Mutations in a nanobody against a Leuconostoc bacteriocin immunity protein

Target, the bacteriocin immunity protein from Leuconostoc: MNRKKTQFWQMVNEIATDSSSDISRQEREILAHANQNMEHGIDDIKVAEDLKYKLSEQFITQGRLSATLVPIQSELLRLYLGYGRRDNISL

Starting nanobody, numbered sequentially along its chain: EVQLVESGGGLVQAGGSLRLSCVASGITISNLLMAWYRQPPGNERDWVATIIKGLTFYADSVKGRFTVSRDNAKNTLYLQMNSLEPEDTATYYCWDSRNRIWGQGTLVTVSS

Backbone model:
């Protein structure tokens, strides 16, 4: 896994474990789950796809995501474009 | 009281550089997630850059041109903006994730 992807997962971990952050319990659980999968050696592409899906569901359900998570969404699209054009999921 | 005060904006020619500062008071920023956002005229605020501890992340539109950093001794967040383009014209805001506060903003105008 390259340096930029490694730094991305470090950011996910830092946000998930920062108790002073403004993210919701549900948002924190989503990030924590991604961290656990990475720690258990699940393929990073699969973890990233699951994370994209869960954040999209959260946005649709709640109508918003915390501003703290914006860099996570942006970096997911940049680092993990996925097969085809999955970054074009309609909202 | 927690305050964030941005400065360093102004009028600059395309291709030019500016450094924005965000001085924090009432809070120590050294371990916080801090970010820069910008609001182009008539538009919503867009994410620009984030720093959390020693890690930095950038929106695609500014990557390679902008650098976020902080000086813990001065409790100050910086945004170095190079190779400015007219599309970078916006009010730039500093943001603190812990208190969900914004500064007053500093206007950057990039002319062709």
């Amino acid at each position: 896994m390259n340096r930029k992807k490694t730094q991305f997962w470090q950011m996910v971990n830092e946000i998930a474990t920062d108790s002073s952050s403004d993210i919701s319990r549900q948002e924190r659980e989503i990030l924590a789950h991604a961290n656990q999968n990475m720690e258990h050696g699940i393929d990073d592409i699969k973890v990233a796809e699951d994370l994209k899906y869960k954040l999209s569901e959260q946005f649709i359900t709640q109508g918003r995501l915390s501003a703290t998570l914006v860099p996570i969404q942006s970096e997911l699209l940049r680092l993990y474009l996925g097969y085809g054009r999955r970054d074009n999921i309609s909202l | 009281e927690v305050q964030l005060v941005e400065s360093g904006g102004g009028l600059v020619q395309a291709g030019g550089s500016l450094r924005l500062s965000c001085v924090a008071s009432g809070i120590t920023i050294s371990n916080l997630l801090m970010a820069w956002y910008r609001q182009p005229p008539g538009n919503e605020r867009d994410w620009v850059a984030t720093i959390i501890k020693g890690l930095t992340f950038y929106a695609d539109s500014v990557k390679g041109r902008f650098t976020v950093s902080r000086d813990n001794a001065k409790n100050t967040l910086y945004l170095q903006m190079n190779s400015l383009e007219p599309e970078d014209t916006a009010t730039y805001y500093c943001w603190d994730s812990r208190n969900r506060i914004w500064g007053q903003g500093t206007l950057v105008t990039v002319s062709s």

All structures and effects on binding described here were computed, not measured.

1. In the K53Y and S97N mutant, the predicted bond with the target was weaker than in the starting design. Binder K53, in CDR2, had lain against target E14 and formed a salt bridge with it, which an uncharged tyrosine cannot do. S97, in CDR3, had only grazed target S20, S21, D22 and T68. The mutant had no reliable pose, so the mutations could not be assessed separately, and the starting design remained the current lead.

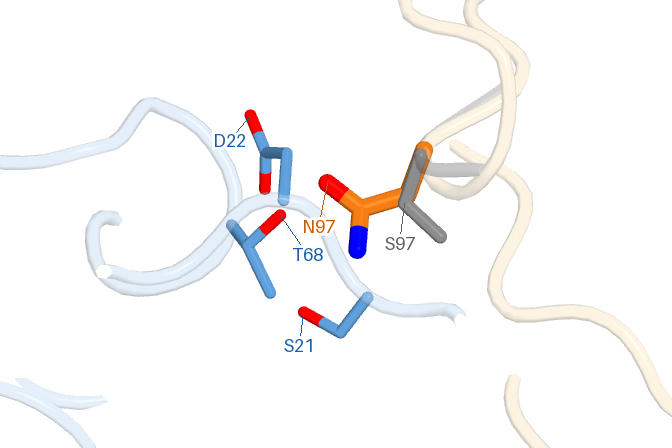
S97N laid onto the earlier design's pose near target S21, D22 and T68, with the old side chain in gray, the new one in orange and target residues in blue. The close-ups each come from a single predicted structure, whose polar contacts are dashed; some don't hold up in repeat predictions, and the text doesn't count them.

2. L55V with R100Q amounted to a downgrade in predicted binding. Binder L55, in CDR2, had rested on Q7 and Q10 of a target helix, and R100, in CDR3, on D22 of a target loop. Valine shortened the first side chain, while glutamine removed a positive charge beside an acidic residue. The complex could not be modelled with confidence, leaving the cause open, and the pair was dropped.

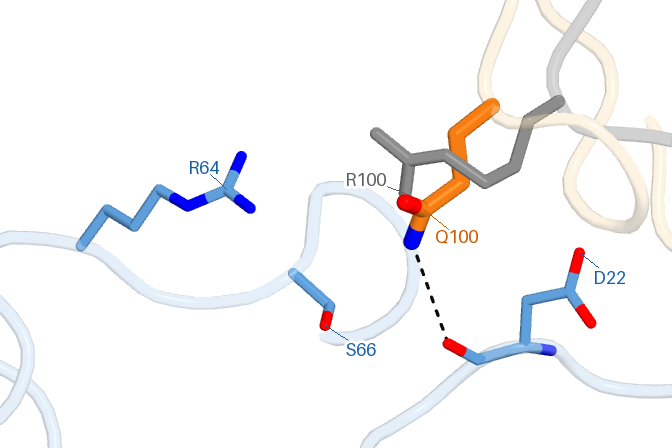
R100Q shown with target D22, R64 and S66.

3. The predicted affinity conferred by F57H and Y58T trailed that of the current lead. Both positions lie in CDR2, where binder F57 had covered target Q7, F8, M11 and E75 and Y58 had only brushed target S74 and E75. A smaller, more polar histidine may have suited the nonpolar F8 and M11 poorly. No dependable pose emerged to support this inference, and neither mutation was retained.

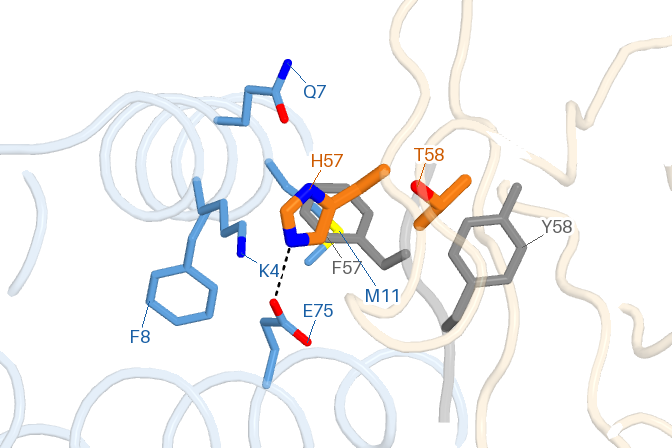
F57H and Y58T shown with target K4, Q7, F8, M11 and E75.

4. For T50N with F57N, the predicted binding verdict was unfavorable. Binder T50, also in CDR2, had sat against target P71, and F57 against the patch around target F8 and M11. Burying an amide on such surfaces costs its hydrogen bonds to water, a plausible penalty at either position. The mutant's placement was uncertain, and the current lead was unchanged.

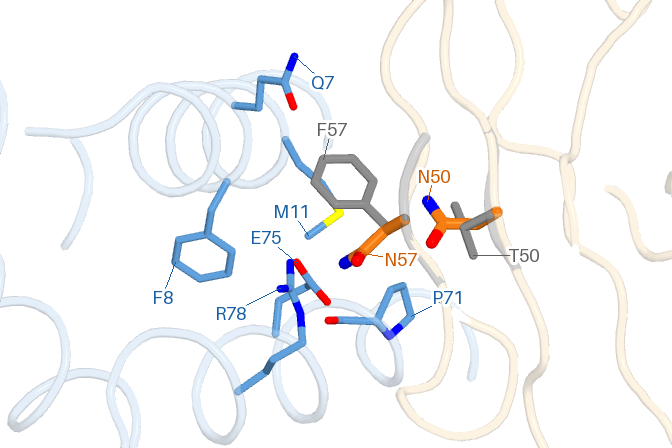
F57N and T50N laid onto the earlier design's pose, with target Q7, F8, M11, P71, E75 and R78.

5. With F57L and R100Q, predicted binding improved. Binder L57 kept only target E75 among the phenylalanine's partners, while Q100 stayed against target D22. Elsewhere, binder L33 gained contact with target T68, and I52 with target M11 and D18. In the binder framework, Y37 lost its hydrogen bond to the backbone of target A67, and W47 lost contact with target V70 and S74. This exchange suggested that the nanobody had settled slightly differently, perhaps helped by a smaller but still nonpolar residue at 57, although neither mutation was isolated. The mutant became the current lead.

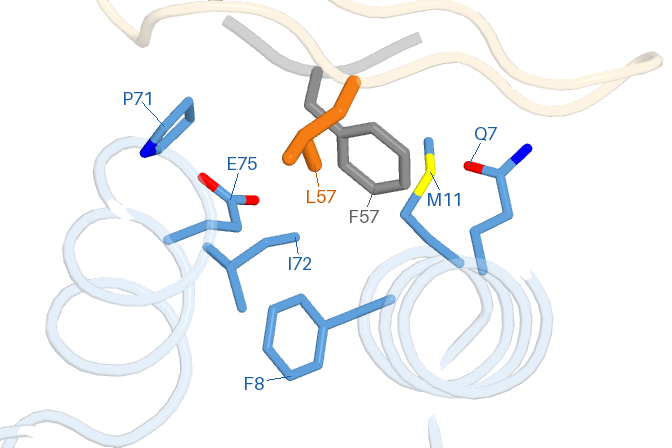
F57L shown with target Q7, F8, M11, P71, I72 and E75.

6. The predicted effect of S30K and R98P on binding to the target was strongly favorable. Binder position 30, in CDR1, had no steady target contact as either serine or lysine, and position 98, in CDR3, lay against target S20 as either arginine or proline. Binder K53 stopped packing against target E14 but kept its salt bridge. These contacts did not explain so large a gain. Proline restricts the backbone and may have steadied CDR3, but its share could not be separated from that of S30K. Both mutations were carried forward.

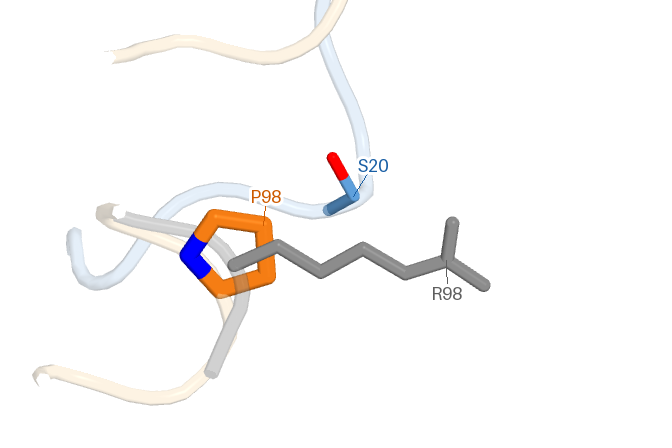
R98P shown with target S20.

7. In the S97N mutant, the modelled bond with the target was much weaker than in the current lead. By this stage, binder S97 lay against target S21 and formed hydrogen bonds with both the backbone and the side chain of target D22. Asparagine left no reliable pose. As the only mutation, it accounted for the loss, probably because its longer amide could not fit where the small hydroxyl met the target loop. It may also have contributed to the result for mutant 1. Serine was retained.

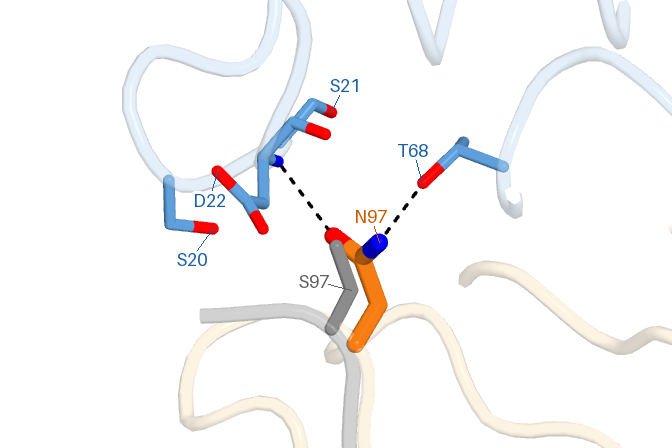
S97N shown with target S20, S21, D22 and T68.

8. L33D with T56S was a severe downgrade in predicted binding. Binder L33, in CDR1, had been seated against target I15 and T68, whereas T56, in CDR2, made only glancing contact with target M11. Placing a carboxylate against the nonpolar I15 seemed more likely to be costly than removing a peripheral methyl group. The mutations were not separated, however, and the pose was uncertain. Both were discarded.

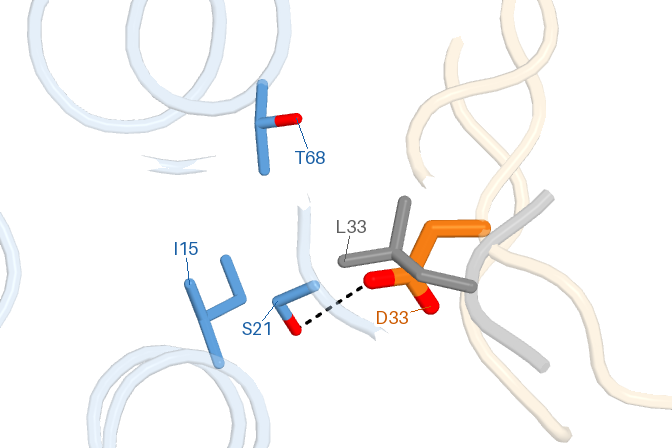
L33D shown with target I15, S21 and T68.

9. The predicted affinity conferred by L55V exceeded that of the current lead. Binder V55 touched target Q10, M11 and E14, just as leucine had in this background, and binder L57 gained contact with target F8. The shorter side chain may have let CDR2 sit more snugly on the helix. The same mutation had been part of the weaker mutant 2, whose other mutation, R100Q, was now also present, so its value apparently depended on the changes since made at 30, 57 or 98. This mutant became the current lead.

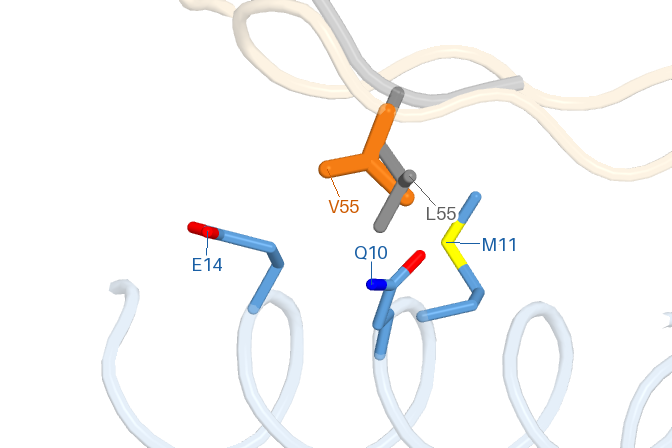
L55V shown with target Q10, M11 and E14.

10. For L32Q with I52K, the computed binding verdict was strongly unfavorable. Binder L32, in CDR1, had merely skimmed target S20, but I52, in CDR2, had nestled against target M11, E14 and D18. The acidic neighbors might seem to invite a lysine, yet a charged, flexible chain would be a poor replacement for a compact hydrophobe against M11. No trustworthy pose was obtained, a contribution from L32Q remained possible, and the current lead stood.

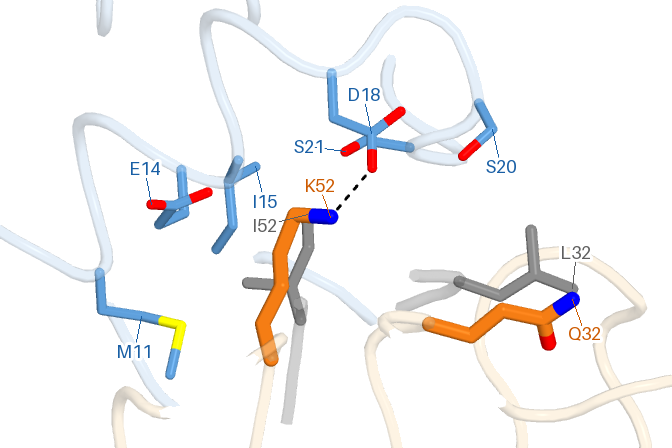
I52K and L32Q shown with target M11, E14, I15, D18, S20 and S21.

11. With N31G and K53R, predicted binding held roughly steady. Binder position 31, in CDR1, made no lasting target contact before or after. R53 kept the positive charge but only grazed target E14, with which lysine had formed a salt bridge. That particular bridge therefore appeared dispensable, unless the glycine compensated for its loss. The mutant was not adopted.

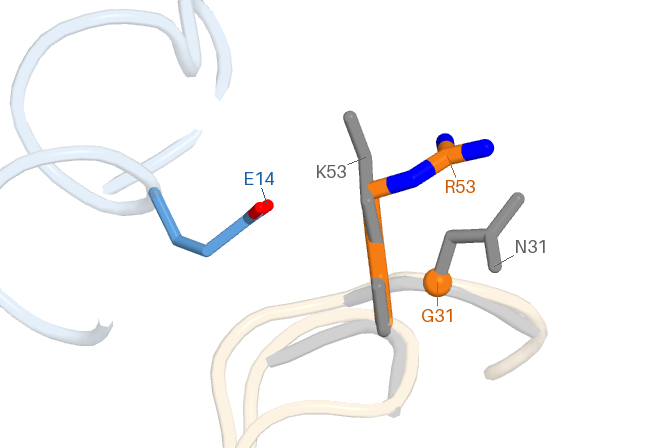
K53R and N31G shown with target E14.

12. The predicted effect of I52R on binding to the target was strongly unfavorable. Arginine replaced the binder isoleucine that had fitted against target M11, E14 and D18, and the complex no longer had a well-defined pose. This single mutation showed that position 52 was sensitive in its own right. Together with mutant 10, it suggested that close nonpolar packing mattered more here than a charge complementary to the nearby acids. Isoleucine was kept.

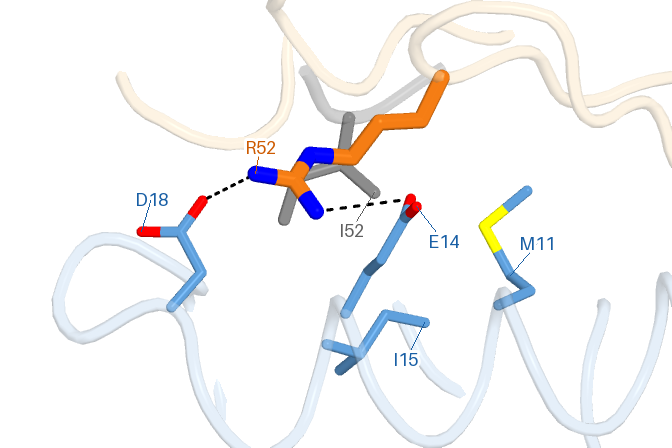
I52R shown with target M11, E14, I15 and D18.

13. In the I52K and V55T mutant, the predicted bond with the target was far weaker than in the current lead. Both original binder residues had touched target M11 and E14, with I52 also reaching target D18 and V55 target Q10. Threonine has nearly the shape of valine but exchanges a methyl for a hydroxyl, so both mutations added polarity over M11. The pose was unreliable, and since a basic residue at 52 could plausibly explain the loss alone, little was learned about V55T. Neither was retained.

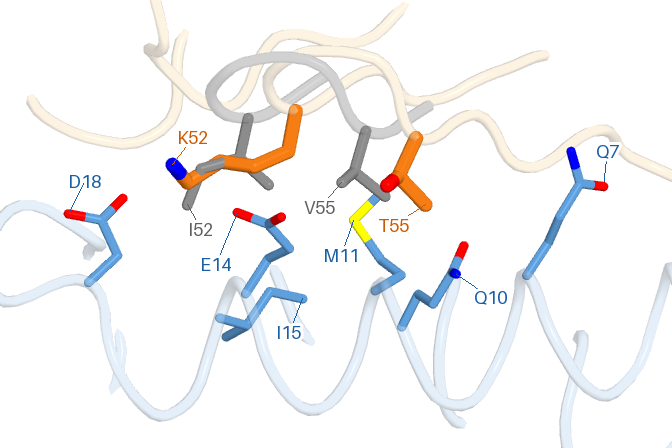
I52K and V55T shown with target Q7, Q10, M11, E14, I15 and D18.

14. Y58R with P98H represented a downgrade in modelled binding. Binder R58, like the tyrosine before it, scarcely reached target E75. H98 kept the contact with target S20 and added a hydrogen bond to its backbone, so the contacts did not account for the decline. Losing proline's rigidity may have outweighed the new bond, which would agree with mutant 6, but Y58R could also have been responsible. The current lead was unchanged.

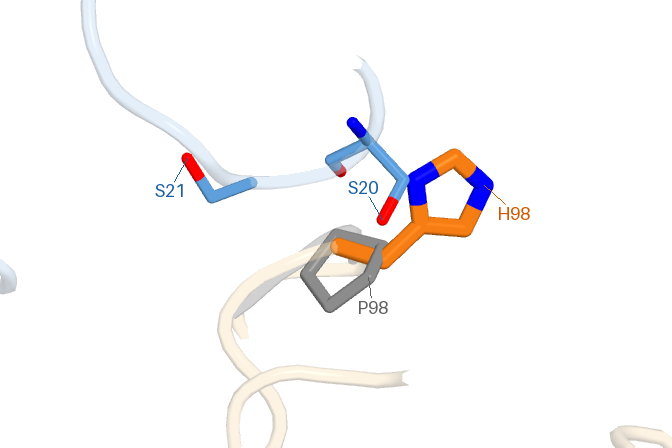
P98H shown with target S20 and S21.

15. The predicted affinity conferred by K53Y and V55T fell far short of that of the current lead. Tyrosine removed the charge behind binder K53's salt bridge with target E14, and threonine put a hydroxyl where V55 had met target Q10, M11 and E14. No convincing pose resulted. Because arginine had been tolerated at 53 without the bridge, the loss of positive charge, the bulk of the ring or the added polarity at 55 seemed likelier causes than the broken bridge itself. The pair was dropped.

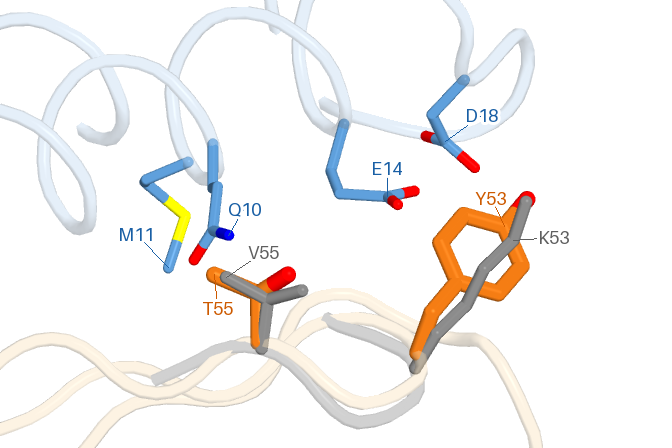
V55T and K53Y laid onto the earlier design's pose, with target Q10, M11, E14 and D18.

16. For T50I with L57I, the predicted binding verdict was unfavorable. Binder position 50 exchanged its contact with target M11 for one with P71. Position 57 kept target M11 and gained E75 but lost F8, and binder K63, in the framework, came close to the like-charged target K4. Isoleucine branches next to the backbone, and its shape may have displaced CDR2 at either position even though it was nonpolar. Neither mutation was carried forward.

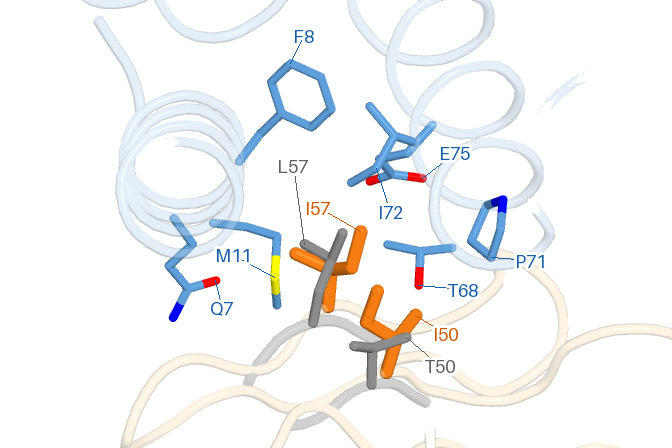
L57I and T50I shown with target Q7, F8, M11, T68, P71, I72 and E75.

The best design overall was mutant 9, which carried S30K, L55V, F57L, R98P and R100Q. Its interface was modelled with confidence, and it was predicted to bind far better than the starting nanobody.

Final sequence: EVQLVESGGGLVQAGGSLRLSCVASGITIKNLLMAWYRQPPGNERDWVATIIKGVTLYADSVKGRFTVSRDNAKNTLYLQMNSLEPEDTATYYCWDSPNQIWGQGTLVTVSS

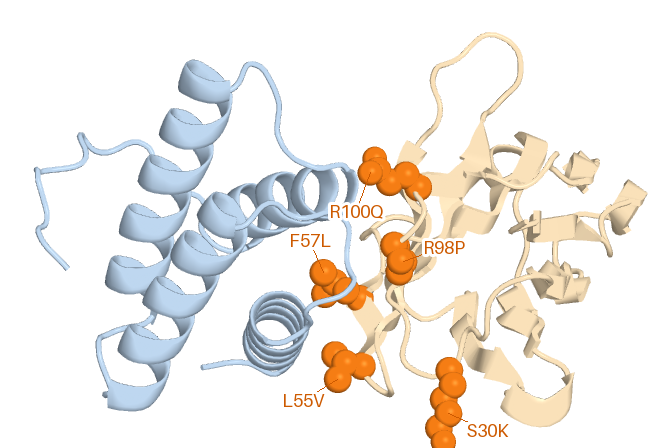
The whole final complex, with the target in pale blue, the binder in pale orange and the side chains that differ from the start as orange spheres.

The predictions favored compact, mostly nonpolar side chains on the target helix bearing F8, M11, E14 and I15. Binder T50, I52, V55 and L57 converged on target M11, with L57 also reaching target F8 and binder L33 covering target I15. Single mutations supported isoleucine over arginine at 52 and, in the improved background, valine over leucine at 55. At the rim, either lysine or arginine at binder 53 was acceptable beside target E14.

At the target loop from S20 to D22, the predictions favored a small hydroxyl at binder 97, where serine formed hydrogen bonds with target D22 and T68. It was flanked by binder W95 against target D22 and A67, P98 against target S20 and Q100 against target D22. In the framework, binder W47 lay on target P71 and E75, and D60 formed a salt bridge with target R78 despite the like charge of binder K63 nearby, although none of these framework positions was varied.

The clearest choices to avoid were a long basic residue at binder 52 and asparagine at 97. Aspartate at 33, tyrosine at 53, polar residues at 55 or 57, asparagine or isoleucine at 50, isoleucine at 57 and histidine at 98 were also disfavored, but only in paired mutations. Overall, the predictions favored a close fit around target M11 and D22 over added charge or bulk.